# Mutations in a minibinder against a DUF1871 family protein

The target is a DUF1871 family protein from Pseudomonadota.

Target sequence: MTTPQVEAVARVLAEWNPLGDAAKKVTDLDGYRVEAADIVFGLKIRGDSVSLEKHVMDVLNQAFELKLDPQSCAGPAKKIAAVLAEKD

Starting binder sequence: SLIARNMILYLPADENGNEIMELRVRIEPTGDANGINTYTFEWEDEDGEERTVTIRMTSDEFIELDEELMENATSPDDIEAILEDRREELEAAQ

All structures and binding outcomes here are computed predictions, and none has been measured by experiment.

## Round 1: M7→V/I8→T/N37→G

In the binder's first strand, M7 rests on target V34 and D38, and I8 on target Q62. Binder N37, in the third strand, grazes target T27 and D28. There is reason to expect that M7→V/I8→T/N37→G makes binding neither appreciably stronger nor weaker, and the starting design remains the running best.

The shorter valine keeps only target D38, while the threonine hydrogen-bonds to target Q62 and the glycine makes no lasting contact. Binder R5 gains a salt bridge to target D28. Gains and losses may cancel.

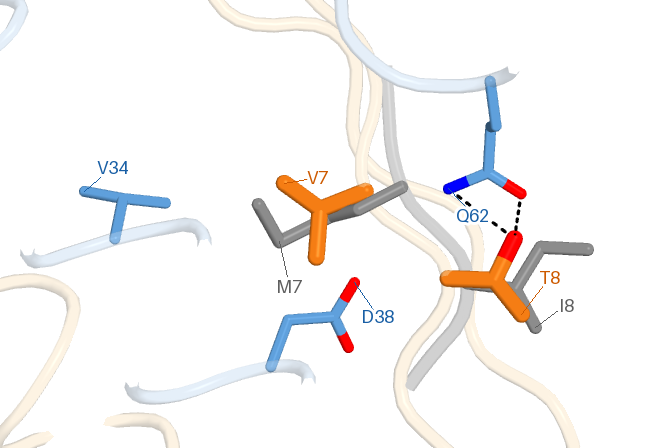
M7→V/I8→T near target V34, D38 and Q62, with old side chains gray, new ones orange and target residues blue. Only one of the repeated predictions is pictured each time, with dashes for its possible hydrogen bonds; the discussion ignores those that don't recur across predictions.

## Round 2: L2→A/D60→Y/E67→D

Binder L2, in the N-terminal loop, brushes target K25 and T27. In the binder's first helix, D60 forms a salt bridge with target R33 near the like-charged target D30, and E67 leans on target F41. The binder bearing L2→A/D60→Y/E67→D is predicted to stick far worse than the running best and is dropped.

The variant cannot be placed reliably on the target. Removing the salt bridge or shortening the side chain beside target F41 could be responsible.

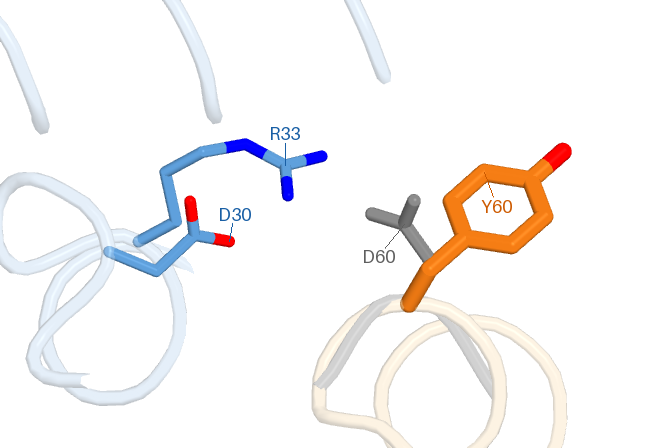
D60→Y beside target D30 and R33, with the variant laid onto the earlier design's pose.

## Round 3: S59→L/D60→E

Binder S59, in the first helix, hydrogen-bonds to target D30, and its neighbor D60 pairs with target R33. If S59→L/D60→E is engineered into this binder, the target is expected to find it a much looser partner. The running best stands.

No dependable bound arrangement emerges. Leucine lacks serine's hydroxyl, and glutamate carries its charge farther out, so either could upset this polar patch.

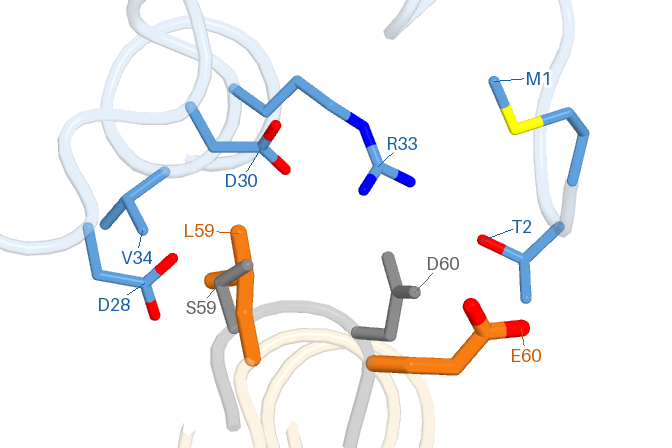
S59→L/D60→E with target M1, T2, D28, D30, R33 and V34.

## Round 4: L2→A/M7→V/I63→L

Binder L2 lightly touches target K25 and T27, binder M7 covers target V34 and D38, and binder I63, in the first helix, sits against target R33 and A37. For L2→A/M7→V/I63→L, predicted binding deteriorates sharply relative to the running best, and the mutations are discarded.

The modelled complex is too uncertain to give contacts. Leucine branches differently from isoleucine and may fit the target helix less well, but the other two mutations could also contribute.

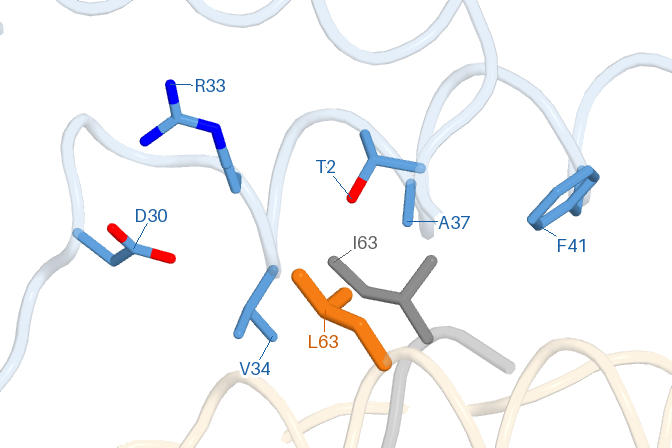
I63→L with target T2, D30, R33, V34, A37 and F41.

## Round 5: N6→L/I20→Y

Binder N6, in the first strand, touches target Q62 and shares a backbone hydrogen bond with target A63. Binder I20, in the second strand, meets target I45. N6→L/I20→Y weakens predicted affinity and is not kept.

The leucine retains the backbone bond but leaves target Q62, and the tyrosine still meets target I45. Binder R5 trades a hydrogen bond to the backbone of target D28 for a salt bridge. The cost may lie in the lost glutamine contact or in tyrosine's bulk.

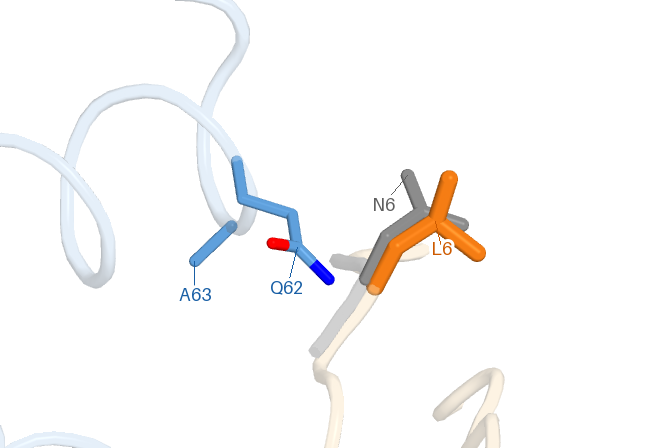
N6→L beside target Q62 and A63.

## Round 6: L2→S/D85→E

Binder L2 only skims target K25 and T27, and binder D85, in the second helix, has no persistent target contact. There is reason to expect that L2→S/D85→E makes binding stronger, and this variant becomes the running best.

The serine just grazes target K25, and the glutamate stays off the interface. A small polar residue may suit the loop better than leucine, but the contacts do not explain the gain.

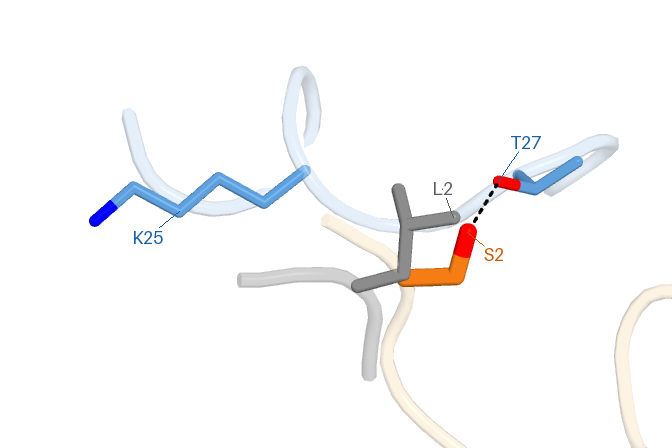
L2→S beside target K25 and T27.

## Round 7: D66→Y

Binder D66, in the first helix, lies against target F41. The binder bearing D66→Y is predicted to stick better than the running best and replaces it.

The tyrosine contacts both F41 and D38 of the target and hydrogen-bonds to the latter. An aromatic ring probably suits the phenylalanine better than a short carboxylate does, and the mutation also removes a negative charge from the neighborhood of target D38.

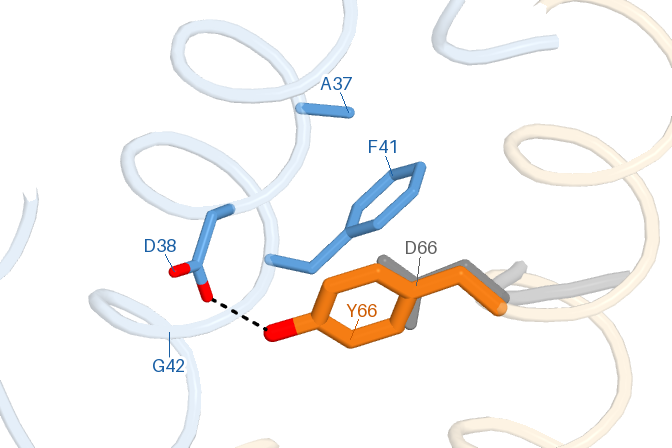
D66→Y with target A37, D38, F41 and G42.

## Round 8: R5→W/N6→D/I8→K

Binder R5, in the first strand, touches target V26, L29, V34 and F64, hydrogen-bonds to the target backbone at D28 and L29, and pairs with target E35. Binder N6 bonds to the backbone of target A63, and binder I8 meets target Q62. With R5→W/N6→D/I8→K engineered in, the target is expected to find the binder a far looser partner, so the running best stays.

The aspartate and lysine preserve their predecessors' contacts. The tryptophan touches target V26, A63 and F64 and hydrogen-bonds to target E35, but arginine's salt bridge and bonds to the target backbone are gone. That loss is a plausible cause, though it is not tested alone.

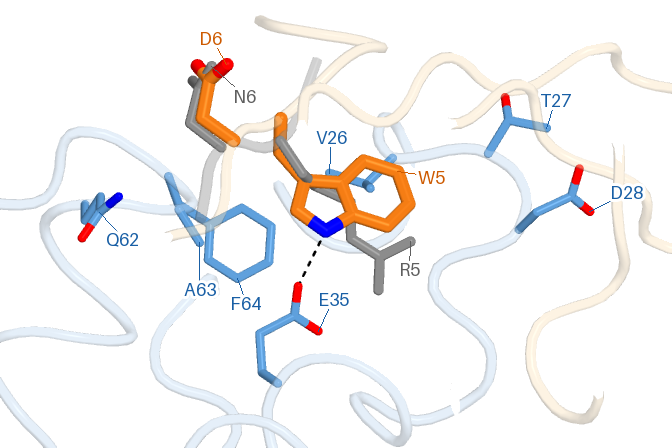
R5→W/N6→D with target V26, T27, D28, E35, Q62, A63 and F64.

## Round 9: I27→Y

Binder I27, in the second strand, makes only glancing contact with target V34. For I27→Y, predicted binding deteriorates relative to the running best, and isoleucine is retained.

The tyrosine hydrogen-bonds to the backbone of target T27. However, binder I3 loses its backbone bond and packing with target K25, and binder R5 leaves target V26. The larger ring seems to gain its bond at the expense of nearby contacts.

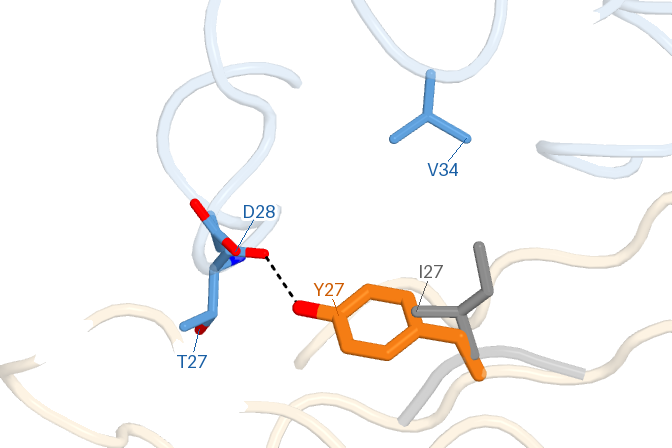
I27→Y with target T27, D28 and V34.

## Round 10: I63→E/Y66→R

Binder I63 nestles against target R33, A37 and F41, while binder Y66 engages target D38 and F41. I63→E/Y66→R greatly weakens predicted affinity and is rejected.

The binder has no reliable modelled position. Although the new charges look complementary to target R33 and D38, they probably replace nonpolar surface needed over target A37 and F41.

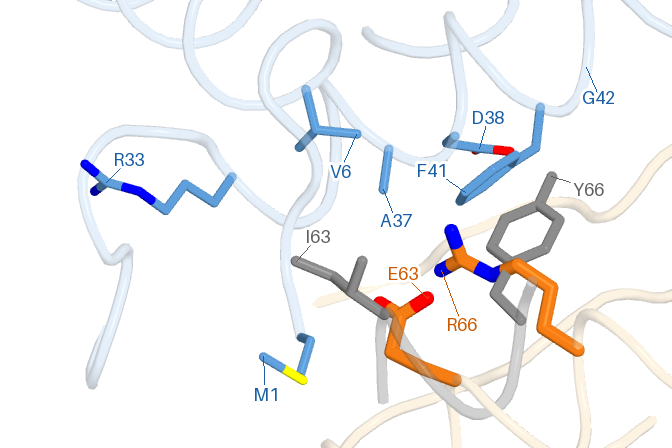
I63→E/Y66→R with target M1, V6, R33, A37, D38, F41 and G42.

## Round 11: E28→T

Binder E28, in the second strand, makes no sustained contact with the target. There is reason to expect that E28→T leaves binding about as strong as before, and the running best is unchanged.

The threonine is likewise off the interface, which probably explains why removing the charge matters little.

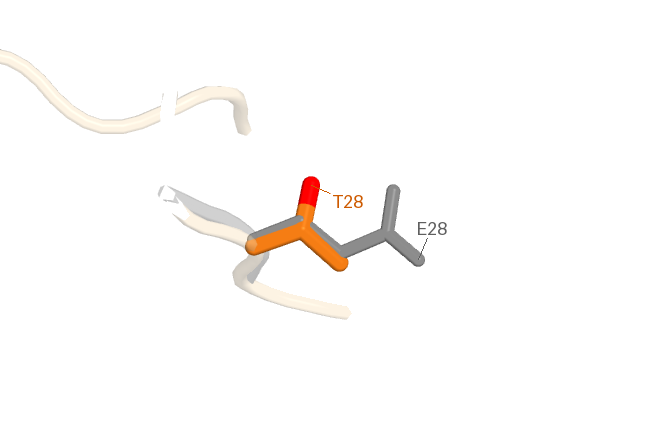
E28→T, with no target residue close enough to be drawn.

## Round 12: P29→S/S59→W/D60→Y

Binder P29, in the second strand, rests on target T27. Binder S59 hydrogen-bonds to target D30, and binder D60 pairs with target R33. The binder bearing P29→S/S59→W/D60→Y is predicted to stick far worse than the running best and is set aside.

The new serine bonds to target D28, the tryptophan lies on target V34 and A37, and the tyrosine finds no stable partner. Binder F62 loses target V34, and binder I63 loses target R33 and A37. The tryptophan may be crowding out these helix neighbors, with the missing salt bridge adding to the cost.

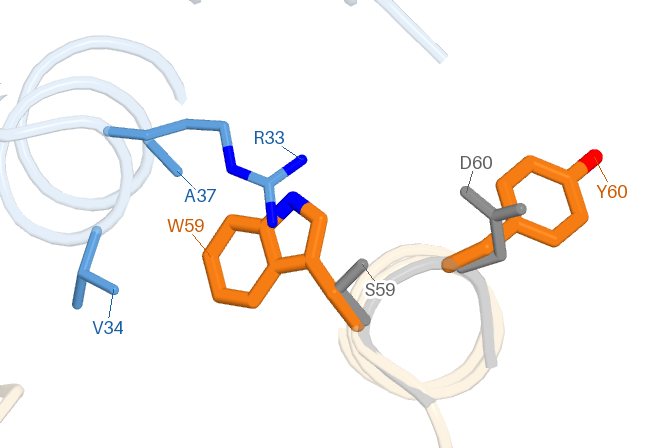
S59→W/D60→Y with target R33, V34 and A37, the old binder laid onto the new pose.

## Round 13: I8→T/N37→S/E88→A

Binder I8 touches target Q62, binder N37 brushes target T27 and D28, and binder E88, in the second helix, has no regular target contact. If I8→T/N37→S/E88→A is engineered in, the target is expected to find the binder a tighter partner. This is the new running best.

The threonine bonds to target Q62 through both backbone and side chain, and the serine bonds to target D28. The alanine stays off the interface. Binder R5 gains a salt bridge to target D28 while leaving target L29 and V34. The added polar bonds plausibly help, although I8→T brings no net gain in round 1 and cannot be credited alone.

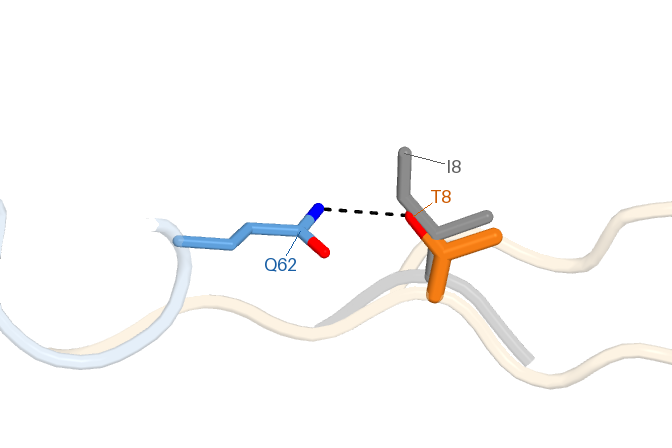
I8→T beside target Q62.

## Round 14: E28→D/P29→V/E67→R

Binder E28 now grazes target D28, binder P29 rests on that same aspartate, and binder E67 leans on target F41. For E28→D/P29→V/E67→R, computed binding deteriorates relative to the running best, which is kept.

The valine and arginine keep the old partners, while the new aspartate makes no lasting contact. Binder P12 loses target I45, suggesting a small change in seating that cannot be traced to one mutation.

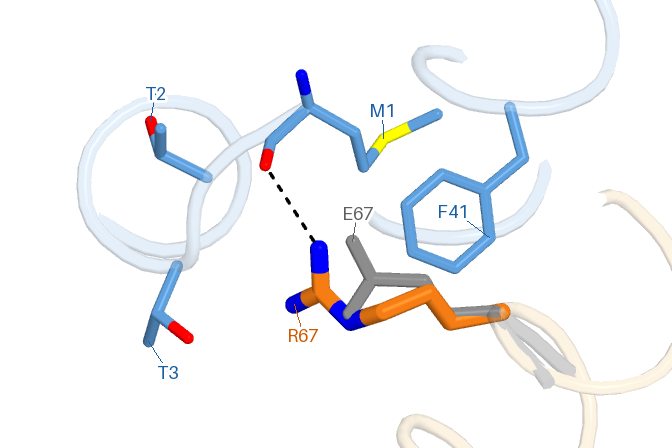
E67→R with target M1, T2, T3 and F41.

## Round 15: E28→T/P29→S/A73→S

Binder E28 and P29 adjoin target D28, and binder A73 occupies a loop without a steady target partner. E28→T/P29→S/A73→S severely weakens predicted affinity and is not carried forward.

The binder shifts on the target. Of its new residues only S29 makes contact, faintly, with target T27, and binder R5 loses its salt bridge to target D28. Since E28→T is about neutral in round 11, loss of the rigid proline is a reasonable suspect. Every variant lacking it fares worse, though always with other mutations present.

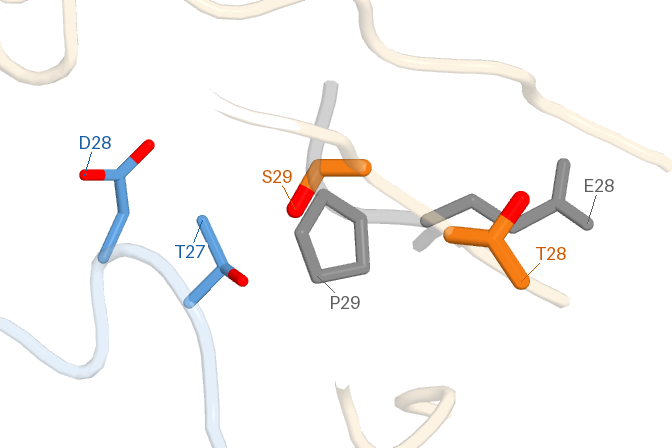
E28→T/P29→S beside target T27 and D28.

## Round 16: I63→T

Binder I63 spans target R33, A37 and F41. There is reason to expect that I63→T makes binding weaker, so isoleucine stays.

The threonine reaches only target F41, and target R33 also loses its hydrogen bond with binder S59 and its salt bridge with binder D60. The larger, nonpolar isoleucine appears both to cover the target helix and to hold that arginine near its polar partners.

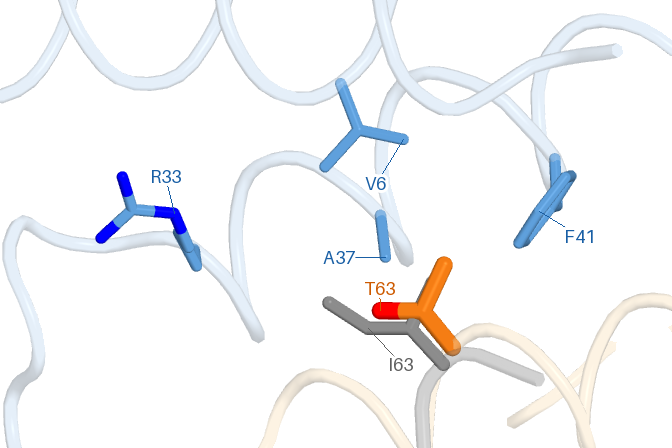
I63→T with target V6, R33, A37 and F41.

## Round 17: Y66→H

Binder Y66 lies against target D38 and F41 and hydrogen-bonds to the aspartate. The binder bearing Y66→H is predicted to stick about as well as the running best, which keeps its tyrosine.

The histidine holds target F41 but gives up target D38, and binder I63 gains target V34. This suggests that a flat ring against the phenylalanine matters more than tyrosine's hydrogen bond.

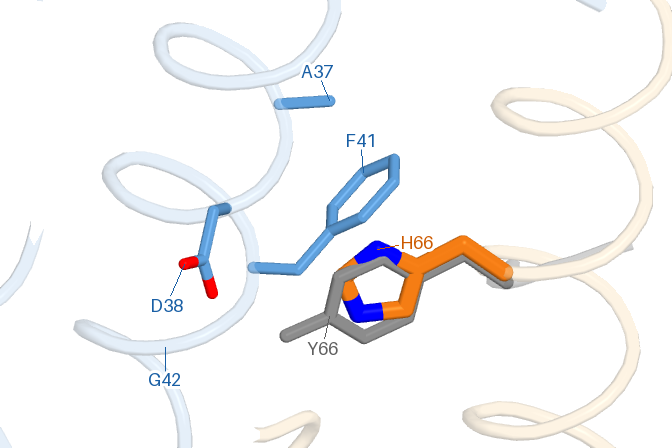
Y66→H with target A37, D38, F41 and G42.

## Round 18: I63→V/M70→R

Binder I63 contacts target R33, A37 and F41, and binder M70, farther along the same helix, covers target F41, K44 and I45. With I63→V/M70→R engineered in, the target is expected to find the binder a much looser partner. Neither mutation is kept.

Both new residues retain the old partners, and the valine adds target V6. The arginine, however, places a positive charge beside target K44. Repulsion is a likely contributor, although the smaller valine may share the blame.

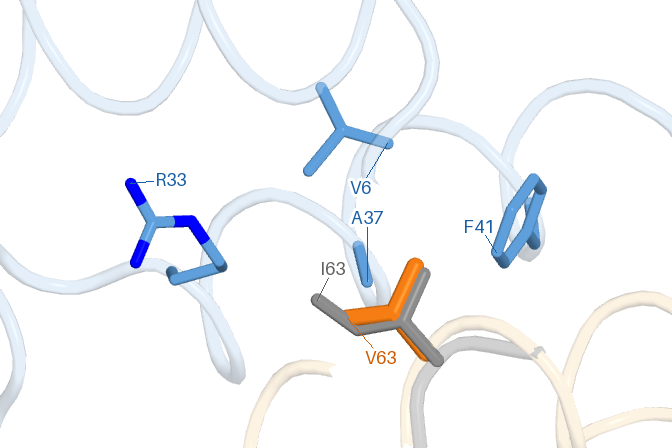
I63→V with target V6, R33, A37 and F41.

## Round 19: I27→E/Y66→I

Binder I27 skims target D28 and V34, and binder Y66 engages target D38 and F41. For I27→E/Y66→I, predicted binding deteriorates steeply relative to the running best, and the variant is dropped.

The glutamate has no stable target contact, the new isoleucine touches only target F41, and binder R5 loses its salt bridge to target D28. Histidine gives up target D38 without evident cost, so the likelier causes are the missing ring or the added acid near target D28.

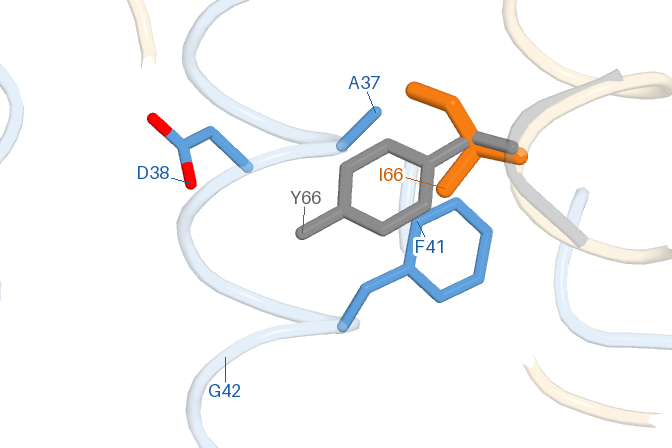
Y66→I with target A37, D38, F41 and G42.

## The final design and what the target favors

The overall best is the round 13 design, which carries L2→S/I8→T/N37→S/D66→Y/D85→E/E88→A and is predicted to bind far better than the start, with a confidently modelled interface.

Final binder sequence: SSIARNMTLYLPADENGNEIMELRVRIEPTGDANGISTYTFEWEDEDGEERTVTIRMTSDEFIELYEELMENATSPDDIEAILEERRAELEAAQ

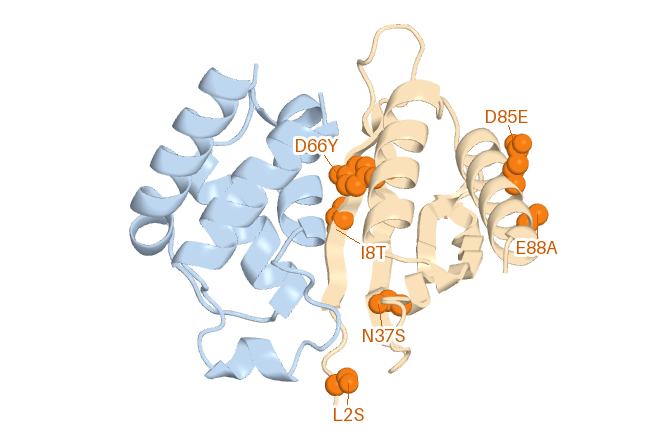
The whole final complex, with the target pale blue, the binder pale orange and side chains that differ from the start as orange spheres.

Along the binder's first helix, the predictions favor nonpolar and aromatic cover for target V34, A37, F41 and I45, supplied by binder F62, I63, Y66 and M70. The clearest evidence comes from single mutations: isoleucine is preferred to threonine at binder position 63, and tyrosine to aspartate at 66, where histidine serves about equally well.

Around this patch, the predictions favor matched polar groups. Binder R5 pairs with target D28 and E35, and binder D60 with target R33. Small hydroxyl side chains at binder positions 8, 37 and 59 bond to target Q62, D28 and D30, respectively. These preferences, like that for binder P29, rest on combined mutations and are less certain. Backbone bonds from binder I3 and N6 to target K25 and A63 complete the network.

The predictions argue against bulky residues at binder positions 27 and 59, charges over target A37 and F41, a positive charge beside target K44, and new hydrogen bonds that come at the price of established packing.